# Reshaping a Minibinder Against CdiIo1

A tryptophan flanked by aspartates sits in a loop of CdiIo1, the Pseudomonas protein targeted here. The site around it mixes acidic side chains with nonpolar ones, and a helical minibinder of 88 residues was modelled against this surface.

Target sequence: MACLSWLEKLKESFASTGLDYEDLYELIEASITRKRTNFPAFINEASKGVGFSVGEGHFYSLDQDWDDPEEFNEVSFFLGEVETSSIPVVDYVFLMKIAADVYSDFFPEERDSVLSSAKKLEERYSKRFPV

Starting binder: SREAEVRRLERALRRLEEMADEIEDPRDRARYLERLEEVERELAAAATSPTFPQDYEKILRLMGDVLRSNPELARKVRRKSRRFLRRR

The predicted pose of the binder on its target:
Amino acid sequence: MACLSWLEKLKESFASTGLDYEDLYELIEASITRKRTNFPAFINEASKGVGFSVGEGHFYSLDQDWDDPEEFNEVSFFLGEVETSSIPVVDYVFLMKIAADVYSDFFPEERDSVLSSAKKLEERYSKRFPV
Amino acid sequence: SREAEVRRLERALRRLEEMADEIEDPRDRARYLERLEEVERELAAAATSPTFPQDYEKILRLMGDVLRSNPELARKVRRKSRRFLRRR
């Protein structure tokens, strides 16, 4: 009997939302499988409004990555100089909370850290981007 | 994987095609779309090529060249990506 990896479960959980999840999933999956980061570090940086680059032009931006953070109004995904998609900030936060829950179920020793980062991420954007 | 990378490049090309509507001069728009068709052909050839890792970087560069030929379009991307796309 094969167990799902946390990334396989993540994709299933994202897909069940009906949201535009594919660019976020691919960014997370590539970042981890290429060993460019780990999920606890990834969501900790996100809680500070900092996006991430997998390398070779594959990245996404959060408010601290914009020229003017006060103009930040969507979460954008890129390949090179091309924006491949963008999603509403509220959708991004929702998906990241799911990712934190899934990760913490697979890695209970990181649960407190990851859920704390997810809460901080939610708090960072809740005033400007209410549900 | 190569399949995932090709899919990402194809999405980027589709986005560039959609941005053509923002080009006001019809001749500039037609030239832009013609250049995109050339990039699409290069990607199709690269998708099955034994040199795909080098071809991937080439395709990214070609897409960037097309975008940069229209400074207004390039500025829209740069304002959202300062930390990652800073230019000299």

All structures and binding changes were predicted by computer, and none was measured in the lab. Each round mutated the working design, meaning the best binder so far, and was judged against it.

## Round 1: Positions 57 and 79

The first mutations were glutamate 57 to aspartate and arginine 79 to alanine. Binder Glu57 had no lasting contact, whereas Arg79 lay against target Trp66 and Asp67, shared a backbone hydrogen bond with Asp67 and formed a salt bridge with Glu71.

The binder bearing both was predicted to engage the target about as tightly as the working design, which stayed in place. Ala79 kept only the backbone bond, which needs no particular side chain, suggesting that the arginine's other contacts were dispensable here.

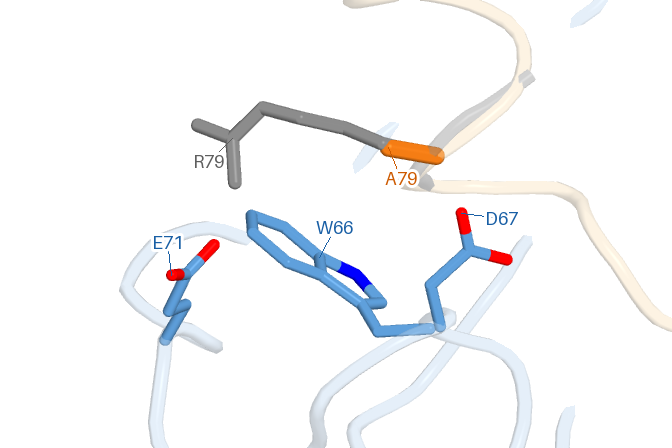
Arginine 79 to alanine, with the old side chain gray, the new one orange, and target Trp66, Asp67 and Glu71 blue. Only one of the repeated predictions is pictured each time, with dashes for its possible hydrogen bonds; the text follows the consensus of the predictions, so the two can differ.

## Round 2: Position 83

Next came arginine 83 to lysine, in helix 4. The arginine had hydrogen-bonded to the backbone of target Gly51 and paired with Asp65.

With this mutation, the modelled complex stayed about as stable as before, and the lysine was not kept. It only grazed target Gln64 and Asp65, but a positive charge near that acidic patch may have sufficed.

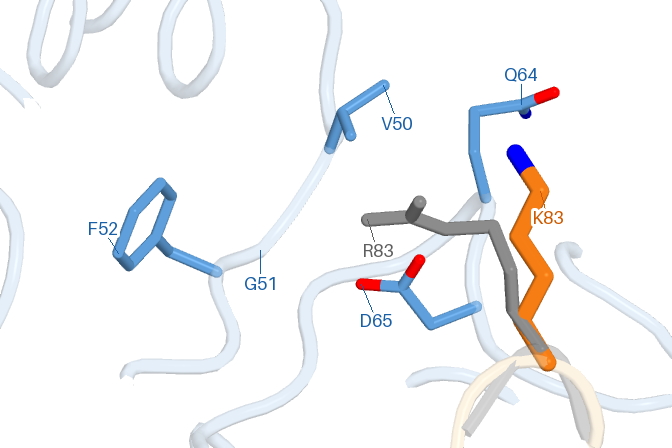
Arginine 83 to lysine, near target Gly51, Gln64 and Asp65.

## Round 3: Position 84

This round changed phenylalanine 84 to leucine. The ring had rested against target Gly51, Phe52, Ser53, Phe59 and Asp65.

The computed verdict was neutral, so phenylalanine stayed. Leucine reached target Phe59, Ser61 and Asp65, suggesting that a smaller nonpolar group could stand in for the ring.

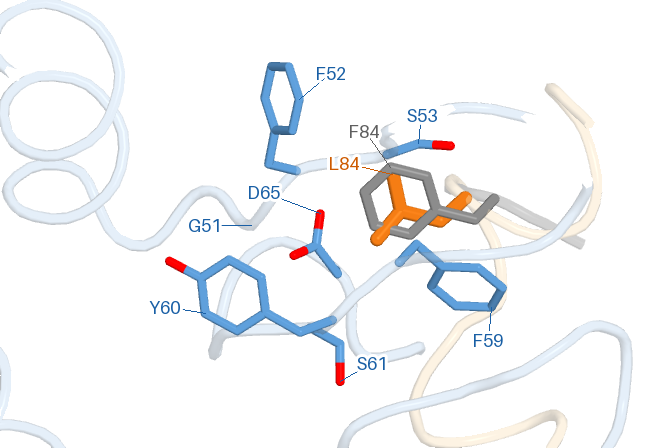
Phenylalanine 84 to leucine, near target Phe52, Phe59, Ser61 and Asp65.

## Round 4: Positions 67 and 77

Leucine 67 to histidine was paired with valine 77 to arginine. The leucine had touched target Glu81, and the valine target Phe78.

After these mutations, the binder showed a large loss in predicted affinity, and both were discarded. Its His67 scarcely reached target Glu81, while its Arg77 met target Phe78 and Glu81 and hydrogen-bonded to the Gly80 and Glu81 backbones. New bonds need not repay the cost of drawing a charge out of water, although either mutation could have been responsible.

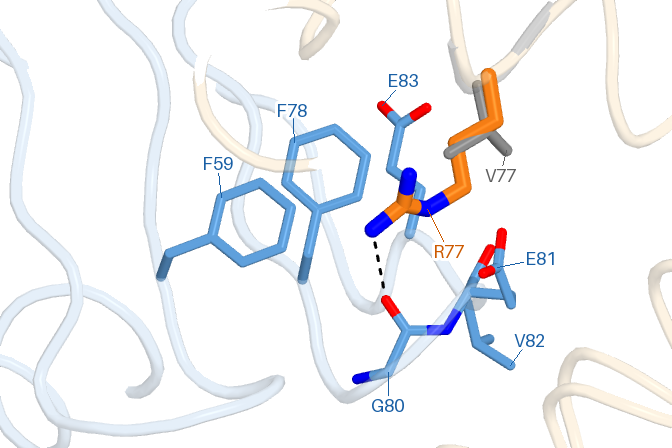
Valine 77 to arginine, near target Phe78, Gly80 and Glu81.

## Round 5: Positions 16 and 57

The mutations were leucine 16 to phenylalanine and glutamate 57 to glutamine. Binder Leu16, in helix 1, had leaned on target Val82, while the glutamate had no regular partner.

The pair left predicted binding essentially unchanged and was set aside. Phenylalanine still met target Val82 and glutamine stayed unengaged, so one nonpolar contact apparently replaced another.

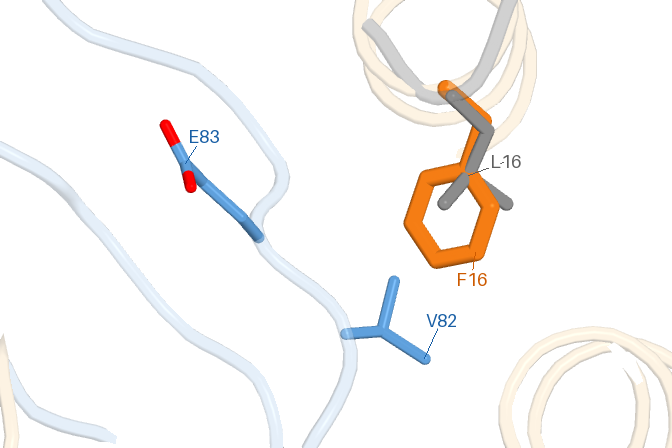
Leucine 16 to phenylalanine, near target Val82 and Glu83, with the old binder overlaid on the new pose.

## Round 6: Positions 16 and 67

This round combined leucine 16 to tryptophan with leucine 67 to tyrosine. The leucines had contacted target Val82 and Glu81, respectively.

The binder bearing these rings was predicted to engage less tightly than the working design and was dropped. Tryptophan retained target Val82, but tyrosine only brushed Glu81. Binder Ala12 also lost target Val82, and binder Ser81 lost target Phe78, so added bulk may have disturbed the fit elsewhere.

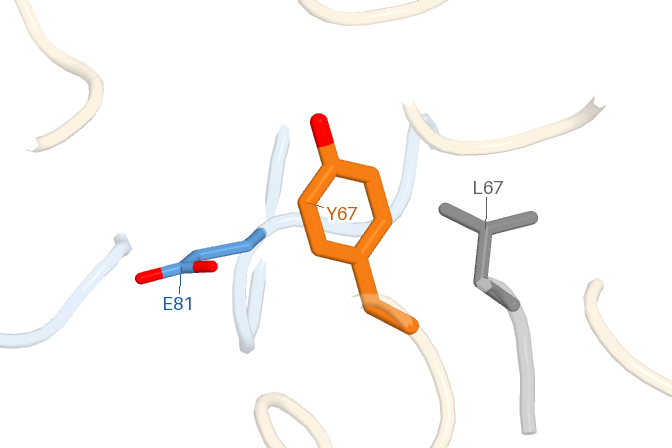
Leucine 67 to tyrosine, beside target Glu81.

## Round 7: Positions 16 and 80

Leucine 16 to tyrosine came with lysine 80 to histidine. The leucine had touched target Val82. The lysine, in helix 4, had formed salt bridges with target Glu74 and Glu83, lain against Trp66 and hydrogen-bonded through its backbone to Ser61.

Owing to these mutations, the modelled complex weakened greatly, and neither was kept. Tyrosine still touched target Val82, but histidine held no lasting contact and the binder shifted. Shorter and mostly uncharged, histidine probably could not replace lysine between the glutamates, though tyrosine may have contributed.

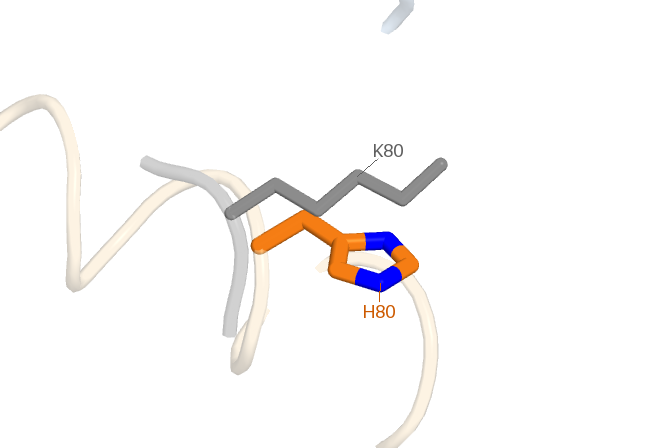
Lysine 80 to histidine, with the old binder overlaid on the new pose and no target residue near enough to draw.

## Round 8: Position 82

The mutation was arginine 82 to leucine. The arginine had shared a backbone hydrogen bond with target Asp65 and rested on Asp67.

The predicted verdict was neutral, and arginine remained. Leucine preserved both interactions, suggesting that backbone placement mattered more here than charge.

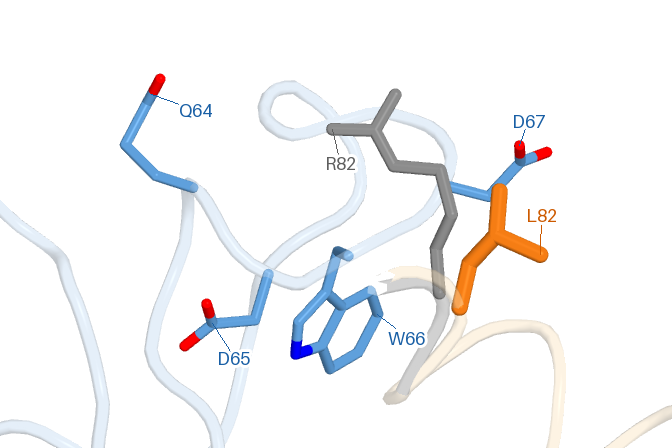
Arginine 82 to leucine, near target Asp65, Trp66 and Asp67.

## Round 9: Positions 15 and 80

Arginine 15 to glutamine accompanied lysine 80 to tryptophan. The arginine had touched target Thr84 and hydrogen-bonded to the Glu83 backbone, while the lysine had bridged target Glu74 and Glu83.

After these mutations, the binder lost predicted affinity, and both were rejected. Glutamine met target Val82, and tryptophan settled against target Phe59, Phe78 and Glu81. The binder moved, its Arg83 taking over contacts previously made by its Arg79. Losing the lysine's salt bridges plausibly let helix 4 slip, but that mutation was not tested alone.

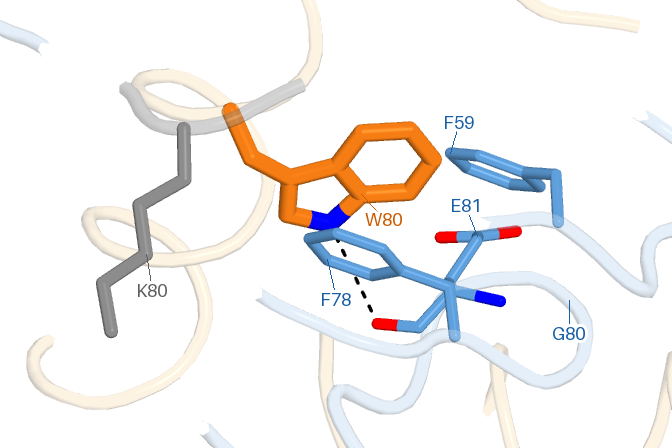
Lysine 80 to tryptophan, near target Phe59, Phe78 and Glu81, with the old binder overlaid on the new pose.

## Round 10: Positions 12 and 56

This round changed alanine 12 to serine and tyrosine 56 to tryptophan. The alanine had sat against target Leu79 and Val82, and the tyrosine had grazed target Glu56 and Leu79.

The pair left computed binding about where it was and was not adopted. Serine hydrogen-bonded to the backbone of target Glu83, and tryptophan rested on Leu79. The new bond may merely have replaced one with water.

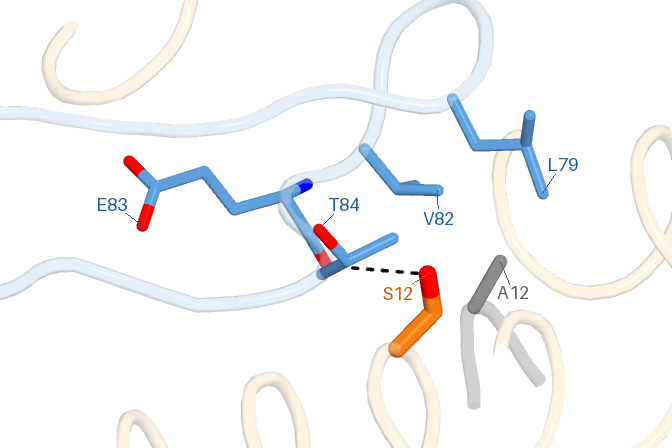
Alanine 12 to serine, near target Leu79, Val82, Glu83 and Thr84.

## Round 11: Position 60

Leucine 60 to alanine shortened a helix 3 side chain that had contacted target Leu79.

The binder bearing alanine was expected to hold about as tightly as the working design, which was retained. Alanine still reached target Leu79, so the longer side chain seemed unnecessary.

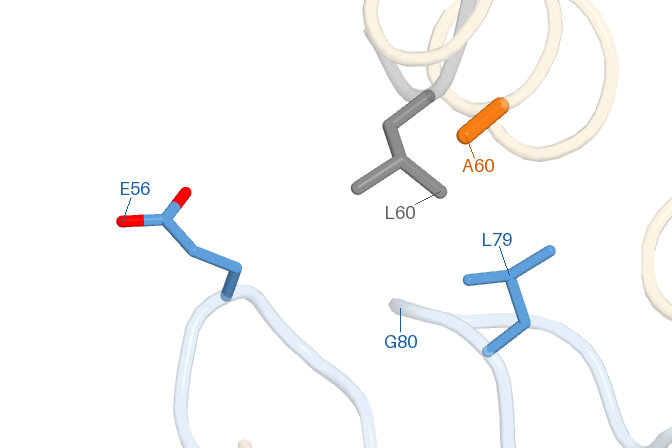
Leucine 60 to alanine, near target Glu56, Leu79 and Gly80.

## Round 12: Position 4

The mutation was alanine 4 to valine, near the start of helix 1. The alanine had made no consistent contact.

Owing to this mutation, the modelled complex strengthened, and the variant became the working design. Valine reached target Glu26, probably because its branched side chain spanned a small gap. Other contacts rearranged too, with binder Lys80 gaining a hydrogen bond to target Ser76, so the benefit may not have been wholly local.

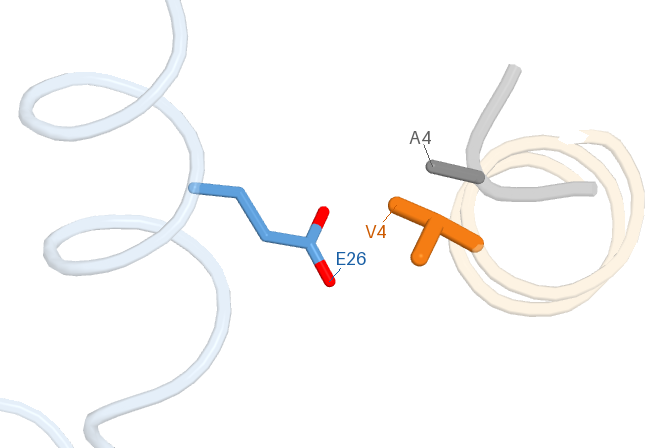
Alanine 4 to valine, beside target Glu26.

## Round 13: Positions 53 and 81

Proline 53 to alanine was paired with serine 81 to alanine. The proline, in helix 3, had no stable contact, while the serine, in helix 4, lay against target Phe59 and Phe78.

The computed verdict was favorable, and both mutations were carried forward. The contacts were unchanged and did not explain the gain. Alanine favors helices more than either old residue and suits aromatic neighbors better than serine does, so either mutation might have helped.

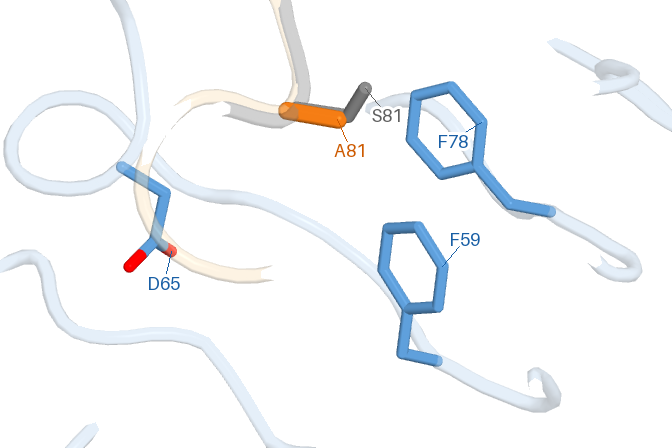
Serine 81 to alanine, near target Phe59, Asp65 and Phe78.

## Round 14: Positions 11 and 79

The mutations were arginine 11 to asparagine and arginine 79 to leucine. Binder Arg11 had formed salt bridges with target Glu22, Asp23 and Glu26, and binder Arg79 had engaged target Trp66, Asp67 and Glu71.

After these mutations, predicted affinity fell, and the pair was dropped. Asparagine found no regular partner, while leucine kept its packing and backbone bond with target Asp67. Since alanine had been tolerated at position 79, losing binder Arg11 was the likelier cause.

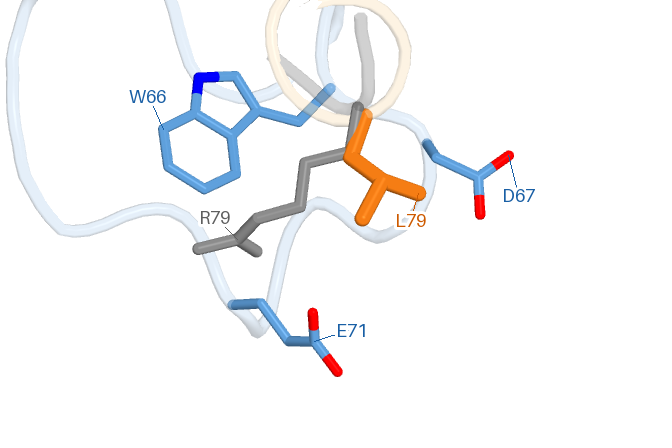
Arginine 79 to leucine, near target Trp66, Asp67 and Glu71.

## Round 15: Position 19

This round changed methionine 19 to glutamine, in helix 1. The methionine had no persistent contact with the target.

The mutation weakened predicted binding and was not kept. Glutamine made no lasting contact either, so the interface offered no clear explanation. A polar residue may have unsettled the binder's own packing.

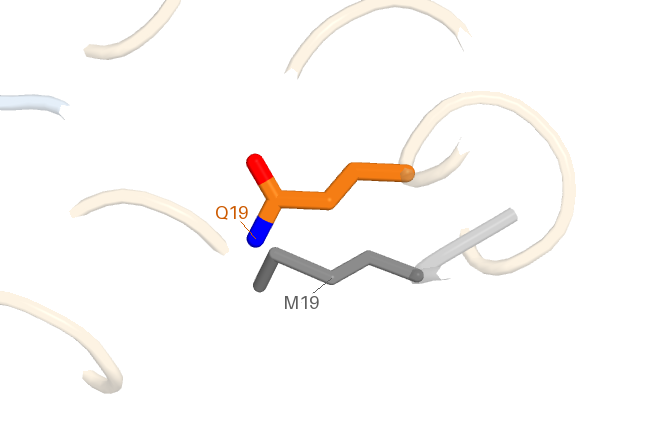
Methionine 19 to glutamine, with no target residue near enough to draw.

## Round 16: Positions 7 and 80

Arginine 7 to glutamine came with lysine 80 to glutamate. The arginine had paired with target Glu22, and the lysine with target Glu74 and Glu83.

The binder bearing both was predicted to engage far less tightly than the working design and was discarded. Glutamine lost the salt bridge, the new glutamate sat near target Glu83, and the pose changed. Repulsion between like charges probably compounded the loss of the lysine's contacts, though the share due to position 7 was unknown.

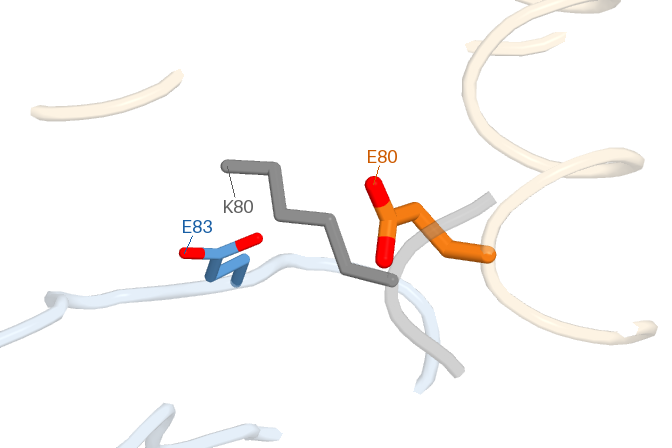
Lysine 80 to glutamate, near target Glu83, with the old binder overlaid on the new pose.

## Round 17: Positions 56 and 85

This round combined tyrosine 56 to histidine with leucine 85 to arginine. The tyrosine had brushed target Leu79, and the leucine, just beyond helix 4, had rested on target Phe59.

Owing to the pair, the modelled complex strengthened, and both entered the working design. Histidine likewise only brushed target Leu79, while arginine formed a salt bridge with target Asp67. That charge pairing was a plausible source of the gain, although histidine's part could not be separated.

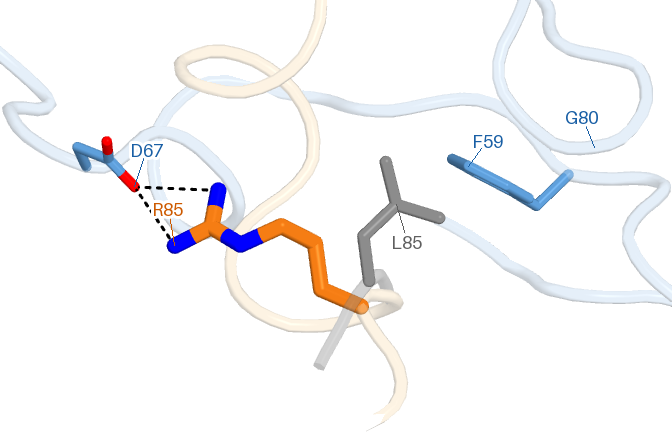
Leucine 85 to arginine, near target Phe59, Asp67 and Gly80.

## Round 18: Positions 68 and 79

The mutations were arginine 68 to lysine and arginine 79 to tyrosine. Binder Arg68 had paired with target Glu81, and binder Arg79 had held target Trp66, Asp67 and Glu71.

After these mutations, predicted affinity fell sharply, and both were rejected. Lysine hardly reached target Glu81, tyrosine lost even the backbone bond to Asp67, and the binder shifted. Alanine and leucine had preserved that bond, so the ring may have fitted poorly, but the lost salt bridge at position 68 could also have mattered.

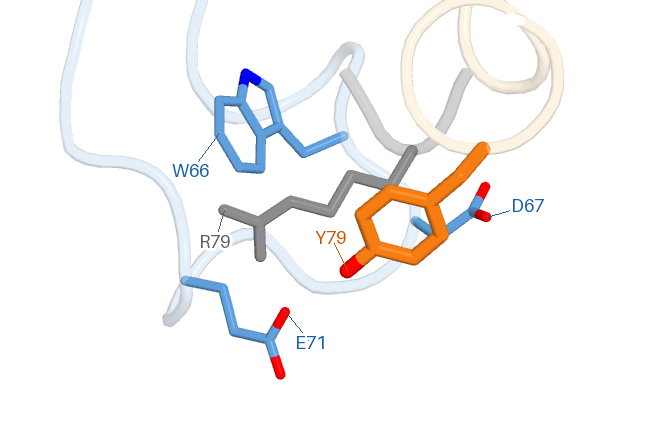
Arginine 79 to tyrosine, with target Trp66, Asp67 and Glu71.

## The Final Design and What the Target Wants

The best design came from round 17 and was predicted to bind far better than the starting binder. It carried alanine 4 to valine, proline 53 to alanine, tyrosine 56 to histidine, serine 81 to alanine and leucine 85 to arginine.

Final binder: SREVEVRRLERALRRLEEMADEIEDPRDRARYLERLEEVERELAAAATSPTFAQDHEKILRLMGDVLRSNPELARKVRRKARRFRRRR

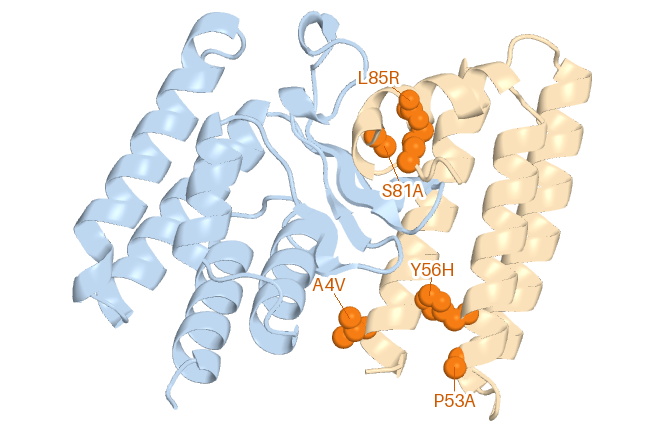
The final complex, with the target pale blue, the binder pale orange and the mutated side chains as orange spheres.

The predictions favored positive side chains facing the target's acidic patches. The clearest case was binder Lys80, between target Glu74 and Glu83: every variant replacing it shifted and fared worse, though each carried another mutation. More tentatively, they favored binder Arg11 against target Glu22, Asp23 and Glu26, binder Arg68 against target Glu81, and binder Arg85 against target Asp67.

For packing, they favored small nonpolar residues, with binder Val4 beside target Glu26 and possibly binder Ala81 against target Phe59 and Phe78. Binder positions 16 and 84 accepted leucine or phenylalanine, and positions 79 and 82 seemed to matter chiefly for their backbone bonds on either side of target Trp66.

The predictions argued against replacing binder Lys80 or putting glutamine at position 19. On the weaker evidence of paired mutations, they also disfavored arginine at 77, tyrosine at 79, histidine or tyrosine at 67, and rings larger than phenylalanine at 16.